This site posed the problem of covering exposed hydrophobic side chains while accommodating the charged and polar groups among them. It lay on a Mga helix-turn-helix domain-containing protein from Weissella diestrammenae, and the binder was a nanobody, numbered here sequentially along its chain. All structures and binding effects were computed estimates that only experiments could confirm.

Target sequence: MNGEIMEIDNFFLNSRDIEKVQLIEFLLKINESIIEFDTIATEMFLSDYLIKQAVKDINLDALSINLPVLLEVKKRTIIKKPFLSRFINLQLRKLYFEHSENAIFSSHQSLLKKKLRL

Starting nanobody: QVQLQESGGGLVQAGGSLRLSCAASGSTSGINSMGWYRQAPGKEREFVATIFGGDGTIYADSVKGRFTISRDNAKNTVYLQMNSLKPEDTAVYYCAVDSIIGEELYPIITYWGQGTQVTVSS

Modelled complex:
Amino acid sequence: MNGEIMEIDNFFLNSRDIEKVQLIEFLLKINESIIEFDTIATEMFLSDYLIKQAVKDINLDALSINLPVLLEVKKRTIIKKPFLSRFINLQLRKLYFEHSENAIFSSHQSLLKKKLRL
Amino acid sequence: QVQLQESGGGLVQAGGSLRLSCAASGSTSGINSMGWYRQAPGKEREFVATIFGGDGTIYADSVKGRFTISRDNAKNTVYLQMNSLKPEDTAVYYCAVDSIIGEELYPIITYWGQGTQVTVSS
């Protein structure tokens, strides 16, 4: 296991990716398939709007790596698909880590180009 | 607006095999995944298997190695091959399809079949 990289992943993630990681990890701790928004708001200090946006973004991320949609919102509850698993969480974490690496790499290339022009 | 029709259920002795089919019709362009759930008398409906994307599959632990989900290349039909059946597999089996309409992935629409009975005698 690469514990050092996983710690650095959270450090480099943007706030929306951090929220998604935290929401998925919270949902994996709960045995129930139906989770009320109030439970999530208490644990994560997220508004209804942010919870709905996180669910949408998580489903988009899953689709981008050829996984099925993982979460549903009905009224003020999240319904998690029974196949949401630690294995799927690892695949999403890999995606988020790759996003942070690409952002860092692109920033370094832009700075290098500016120096060479001078 | 997706209609689902299950078939292939029946009575079989323990150790036997059955193949379930589920045909989807109607507005099928938004289908993201197709799968199977089951419900035994007095129990909650439980997940069995799903197929998605190209050929990605996920199984419940209780059926891994015994059940195989697959789909027809012509699409919109999913199969569940059930081998080494046990009495505890006795249930009504439901086809379920998750559909996404438009650019928004929220909400998902889940369509359910009417169910097909599988009975495994000891």

The target presented a helix bearing Lys52, Lys56, Leu60 and Leu63, a loop from Asn66 to Val69, a strand with Glu72 and Val73, and a loop from Lys81 to Phe83. The nanobody's CDR3 met the helix, strand and Lys81, CDR1 met Val69, and CDR2 and the framework together covered Asn66 to Pro68, Pro82 and Phe83. Each variant was compared with the template, the best design up to that point. All substitutions were in the binder.

## Variant 1

Asn32Leu/Leu105Ile/Tyr106Leu was predicted to be neutral. Leu32 lost a hydrogen bond to the target's Val69 backbone but gained packing on Leu63. Ile105 kept only Leu60 among its helix partners, and Leu106 traded Lys52 and Val73 for Lys56. Gains and losses may have balanced.

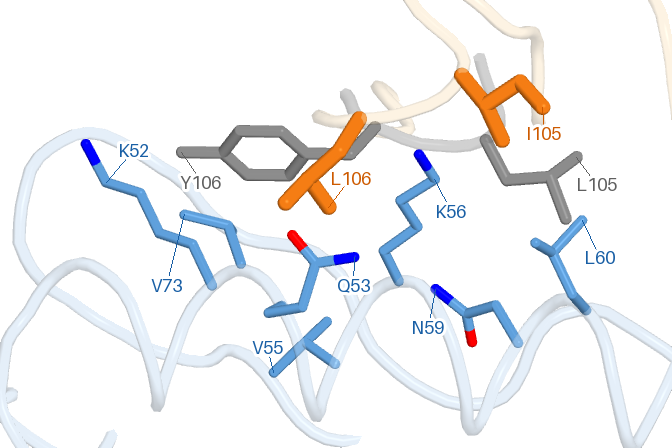
Leu105Ile/Tyr106Leu near target Lys56, Leu60 and Val73, with old side chains gray, new ones orange and target residues blue. Throughout, dashed lines are the polar contacts of just the one model drawn; a bond that most other predictions lack is treated as absent in the text.

## Variant 2

Phe52Leu/Ile58Leu/Tyr106Leu was strongly disfavored by the calculation, which found no reliable pose. Binder Phe52 had covered the target's Asn66, Leu67 and Pro68, and Ile58 had met Phe83. Since Leu106 had just been tolerated, suspicion fell on the CDR2 pair.

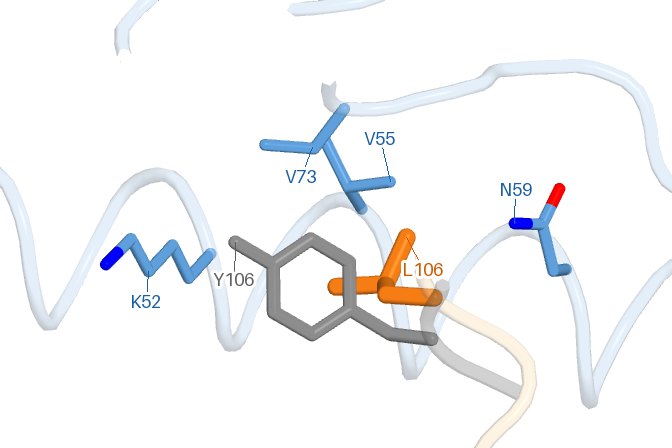
Tyr106Leu beside target Lys52, Val55 and Val73.

## Variant 3

Asp98Gly/Tyr106Trp was expected to hurt badly and left the binding mode uncertain. Glycine could not replace Asp98's salt bridge to target Lys81, while tryptophan added bulk where tyrosine had met Lys52 and Val73. Either could have been responsible.

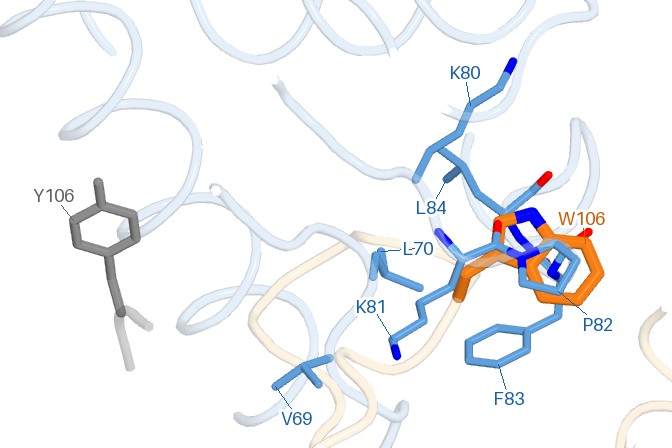
Tyr106Trp, with the variant overlaid on the template's pose and target Val69, Lys81 and Phe83 drawn.

## Variant 4

With Asp98Leu/Leu105His, predicted affinity fell sharply and no dependable complex emerged. The acid paired with target Lys81 was again removed, and a more polar ring replaced the leucine against Leu60 and Leu63.

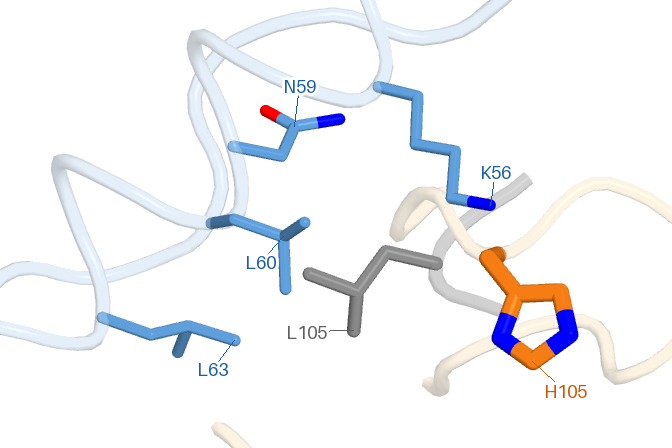
Leu105His overlaid on the template's pose, near target Asn59, Leu60 and Leu63.

## Variant 5

Leu105Phe/Tyr106Gly left predicted affinity about level. Phe105 still covered the target's Leu60 and Leu63, whereas Gly106 made no lasting contact. Either the tyrosine had contributed little here or the larger hydrophobic ring made up for it.

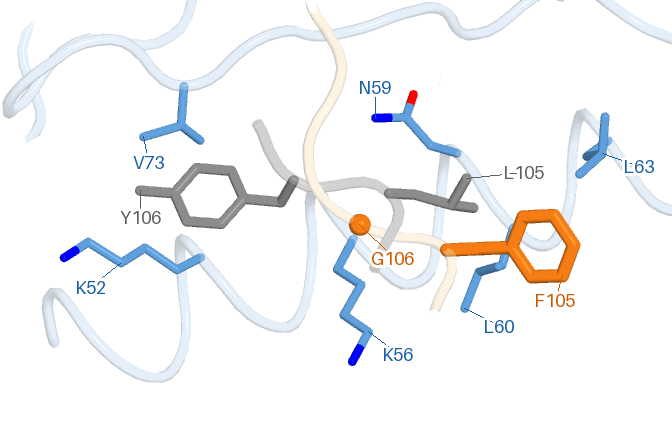
Leu105Phe/Tyr106Gly among target Lys52, Leu60, Leu63 and Val73.

## Variant 6

Asn32Ser/Ile58Ala was predicted to be beneficial and became the template. Ser32 stayed against target Val69 without the hydrogen bond, Ala58 only grazed Phe83, and binder Phe52 lost Asn66. These losses did not explain the improvement.

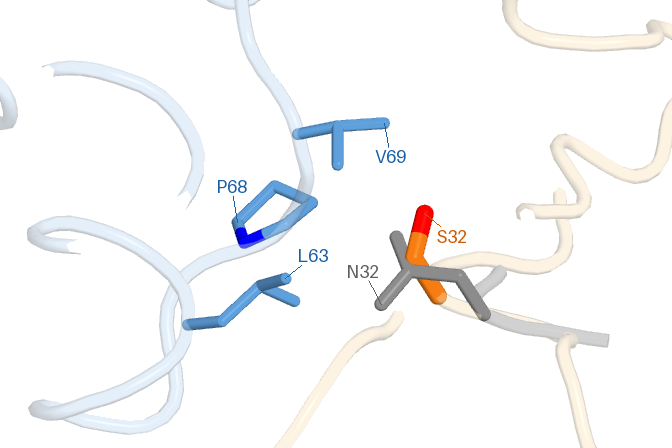
Asn32Ser beside target Leu63, Pro68 and Val69.

## Variant 7

Asp98Glu/Leu105Tyr was expected neither to help nor to hurt. The longer acid preserved the salt bridge to target Lys81, although binder Thr110 lost its hydrogen bond to that lysine. Tyr105 kept a backbone hydrogen bond to Asn59 and packed on Leu60 and Leu63 instead of Lys56 and Leu60, so both positions largely retained their roles.

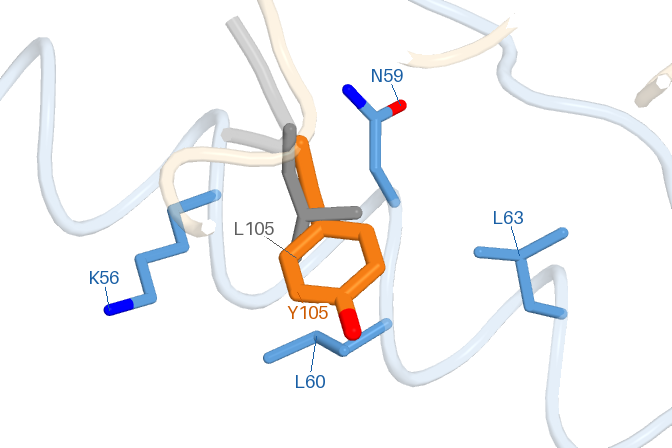
Leu105Tyr against target Asn59, Leu60 and Leu63.

## Variant 8

Thr50Trp/Gly54His was predicted to be highly deleterious, with no credible placement of the binder. Thr50 had packed on target Phe83, and Gly54 had just brushed Asn66. Large rings in place of these small residues may have crowded the interface.

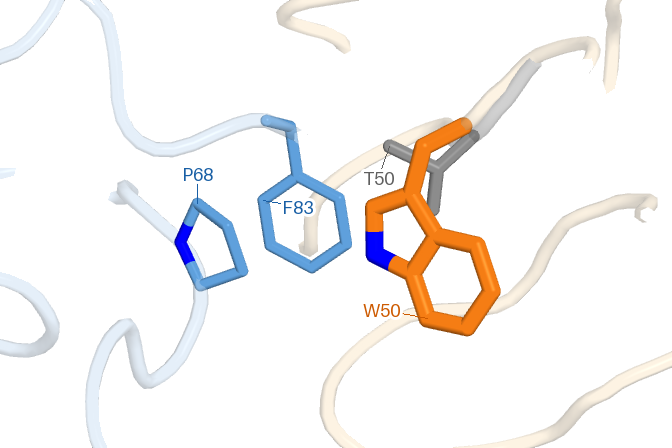
Thr50Trp overlaid on the template's pose, near target Pro68 and Phe83.

## Variant 9

Ser32Asn/Ser33Thr/Asp98Glu was predicted to bind more tightly and was carried forward. Asn32 recovered the hydrogen bond to the target's Val69 backbone and also reached Pro68. Thr33, a methyl group larger than serine, packed on Pro68 and Phe83, which Ser33 had only skimmed. Glu98 maintained the Lys81 salt bridge, while other CDR3 contacts shifted, including a new backbone hydrogen bond from Ile108 to target Glu72. Closer CDR1 packing was a plausible cause, though no substitution was isolated.

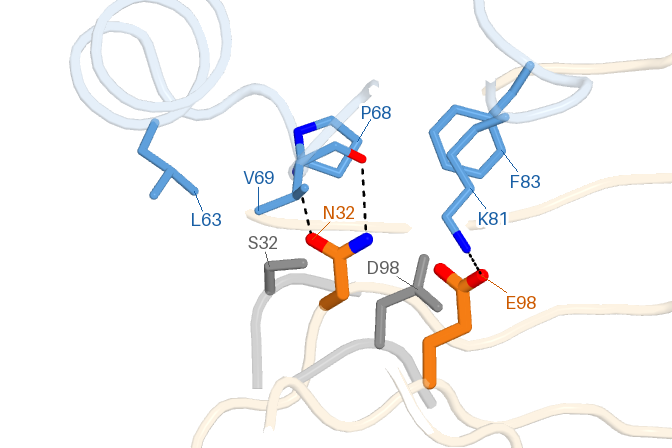
Ser32Asn/Asp98Glu with target Pro68, Val69 and Lys81.

## Variant 10

Phe52His/Gly53Asn/Tyr106Arg was expected to bind far more weakly, and its pose was unresolved. A more polar ring replaced the phenylalanine on target Leu67 and Pro68, and the glycine near Asn66 gained a side chain. Arginine might have paired with Glu72, but it also brought positive charge toward a lysine-bearing helix.

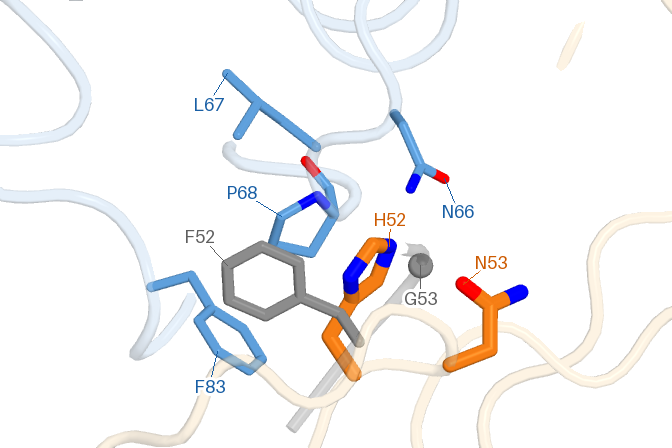
Phe52His/Gly53Asn beside target Asn66, Leu67 and Pro68.

## Variant 11

Ser99Val/Tyr106Leu was favored by the calculation and became the template. Neither serine nor valine at 99 held a persistent target contact. Leu106 lay on the target's Asn59 and Val69 rather than Glu72 and Val73, while binder Leu105 left Asn59, Leu60 and Leu63 for Lys52 and Val73. CDR3 had apparently repacked, but which substitution helped remained unclear.

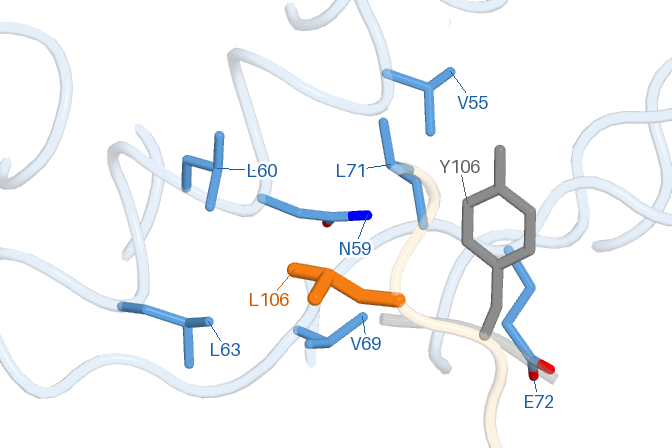
Tyr106Leu among target Asn59, Val69 and Glu72.

## Variant 12

For Asn32Gly/Gly53Asn/Ala58Ile, predicted affinity dropped steeply. Gly32 gave up the hydrogen bond and packing at the target's Pro68 and Val69, and neighboring Thr33 lost Pro68 and Phe83. Asn53 scarcely reached Asn66. Ile58 regained Phe83, which apparently could not offset the release of CDR1.

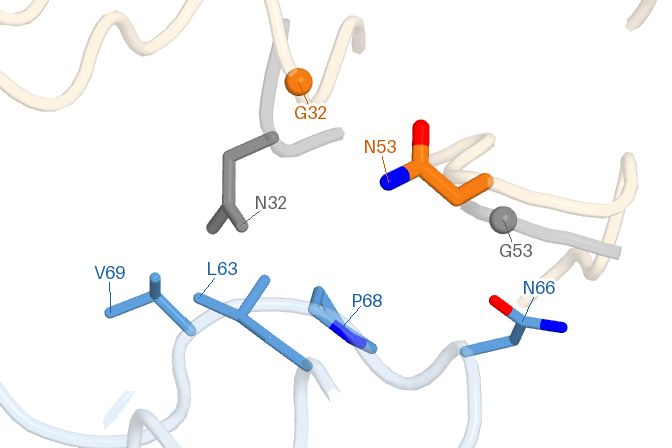
Asn32Gly/Gly53Asn near target Asn66, Pro68 and Val69.

## Variant 13

Ile100Leu/Leu105Tyr was predicted to be deleterious. Leu100 kept target Val69 but lost Leu63, and Tyr105 kept Lys52 and Lys56 but lost Val73. Each position thus shed a hydrophobic partner, which may have accounted for the decline.

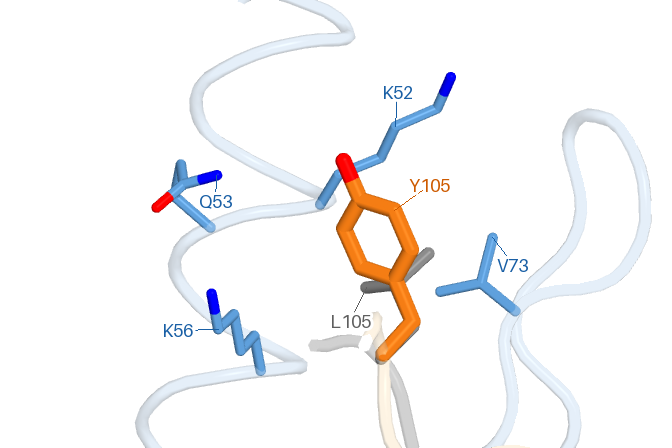
Leu105Tyr beside target Lys52, Lys56 and Val73.

## Variant 14

Asn32Asp/Phe52Leu/Gly53Ser was heavily disfavored by the calculation and yielded no trustworthy pose. Aspartate lacked the hydrogen-bond donor of the asparagine that had engaged the target's Val69 backbone. The aromatic cover on Leu67 and Pro68 also disappeared, as did the backbone freedom of Gly53.

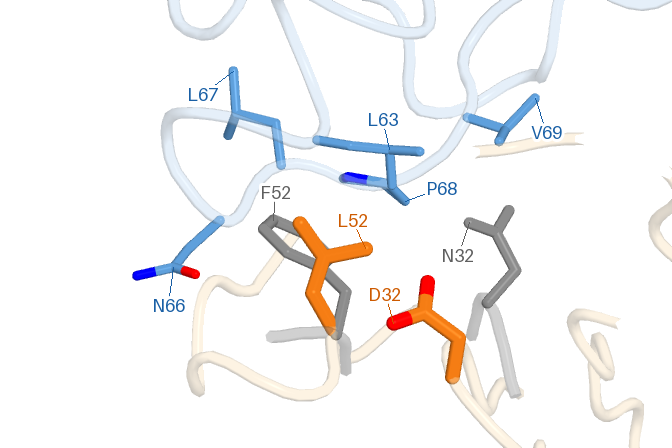
Phe52Leu/Asn32Asp overlaid on the template's pose, near target Leu67, Pro68 and Val69.

## Variant 15

Gly53Glu/Ile100Thr/Leu105Glu was expected to hurt severely, with no convincing complex. Threonine offered less hydrophobic surface to target Leu63 and Val69, and two acids entered the interface. Any attraction between Glu105 and Lys52 or Lys56 was apparently insufficient to rescue the combination.

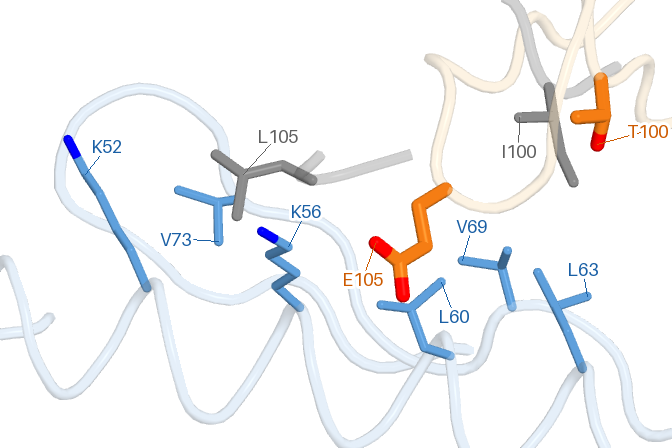
Leu105Glu/Ile100Thr overlaid on the template's pose, among target Lys56, Leu63 and Val69.

## Variant 16

Glu98Asp/Glu104Gly/Leu106Tyr was predicted to bind much more weakly. Asp98 retained the salt bridge to target Lys81, but Gly104 lost a marginal contact with Lys56, and Tyr106 found no stable partner where leucine had met Asn59 and Val69. The added glycine may have loosened CDR3.

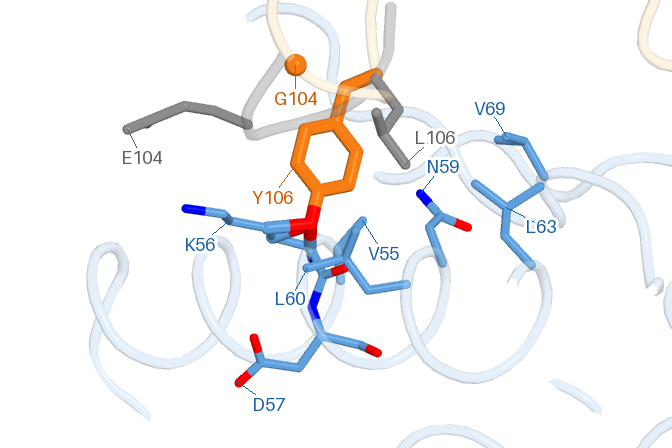
Leu106Tyr/Glu104Gly near target Lys56, Asn59 and Val69.

## Variant 17

With Leu105Tyr/Leu106Tyr/Pro107Glu, predicted affinity rose, and the substitutions were retained. Tyr105 moved to the target's Leu60 and Leu63 and formed a backbone hydrogen bond to Asn59. Tyr106 packed on Lys52, Val55, Lys56, Glu72 and Val73, with a backbone-to-backbone hydrogen bond to Val73. Position 107 made no steady contact before or after. Since each tyrosine had appeared in a disfavored variant, their pairing or the removal of proline's backbone constraint may have allowed this fit.

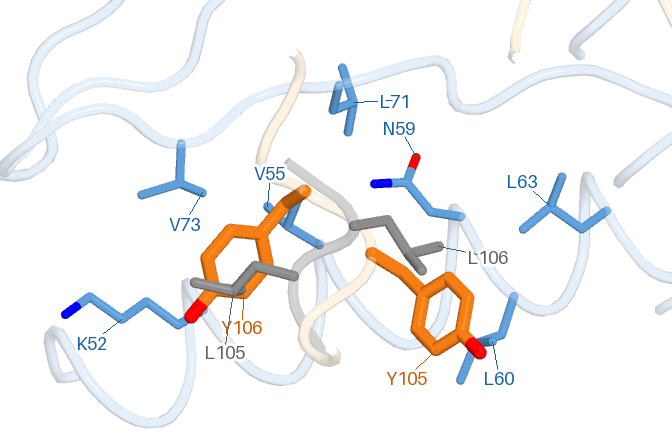
Leu106Tyr/Leu105Tyr against target Lys52, Leu60, Leu63 and Val73.

## The resulting design

Variant 17 was the best overall, with a confidently modelled interface and far better predicted binding than the start. Its net changes were Ser33Thr/Ile58Ala/Asp98Glu/Ser99Val/Leu105Tyr/Pro107Glu.

Final nanobody: QVQLQESGGGLVQAGGSLRLSCAASGSTSGINTMGWYRQAPGKEREFVATIFGGDGTAYADSVKGRFTISRDNAKNTVYLQMNSLKPEDTAVYYCAVEVIIGEEYYEIITYWGQGTQVTVSS

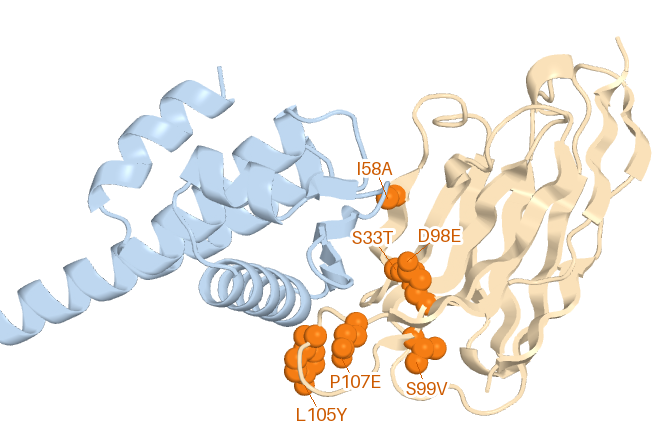
The final complex, with the target pale blue, the binder pale orange and side chains differing from the start as orange spheres.

## What the target wanted

The predictions favored hydrophobic coverage anchored by a few polar contacts, although substitutions always came in groups, so single-position preferences remained inferences. On the target's Leu67 to Val69 loop, they favored binder Phe52 and Ile100 for packing, with Asn32 hydrogen bonding to the backbone and Thr33 spanning Pro68 and Phe83. Serine and leucine were also tolerated at 32. Binder Tyr37, Phe47 and Thr50 covered Pro82 and Phe83, while alanine sufficed at 58.

In CDR3, the calculations favored an acid at 98 for target Lys81, even with Glu72 nearby, and the best design paired Glu104 with Lys56. Position 105 suited hydrophobic or large aromatic side chains. Position 106 was more dependent on its neighbors, with tyrosine bridging helix and strand most extensively alongside Tyr105 and Glu107.

The changes to avoid, as they appeared only in disfavored combinations, were replacing Phe52 or Ile100, removing the acid at 98 or 104, enlarging Thr50, Gly53 or Gly54, and placing glycine or aspartate at 32, histidine or glutamate at 105, or tryptophan or arginine at 106.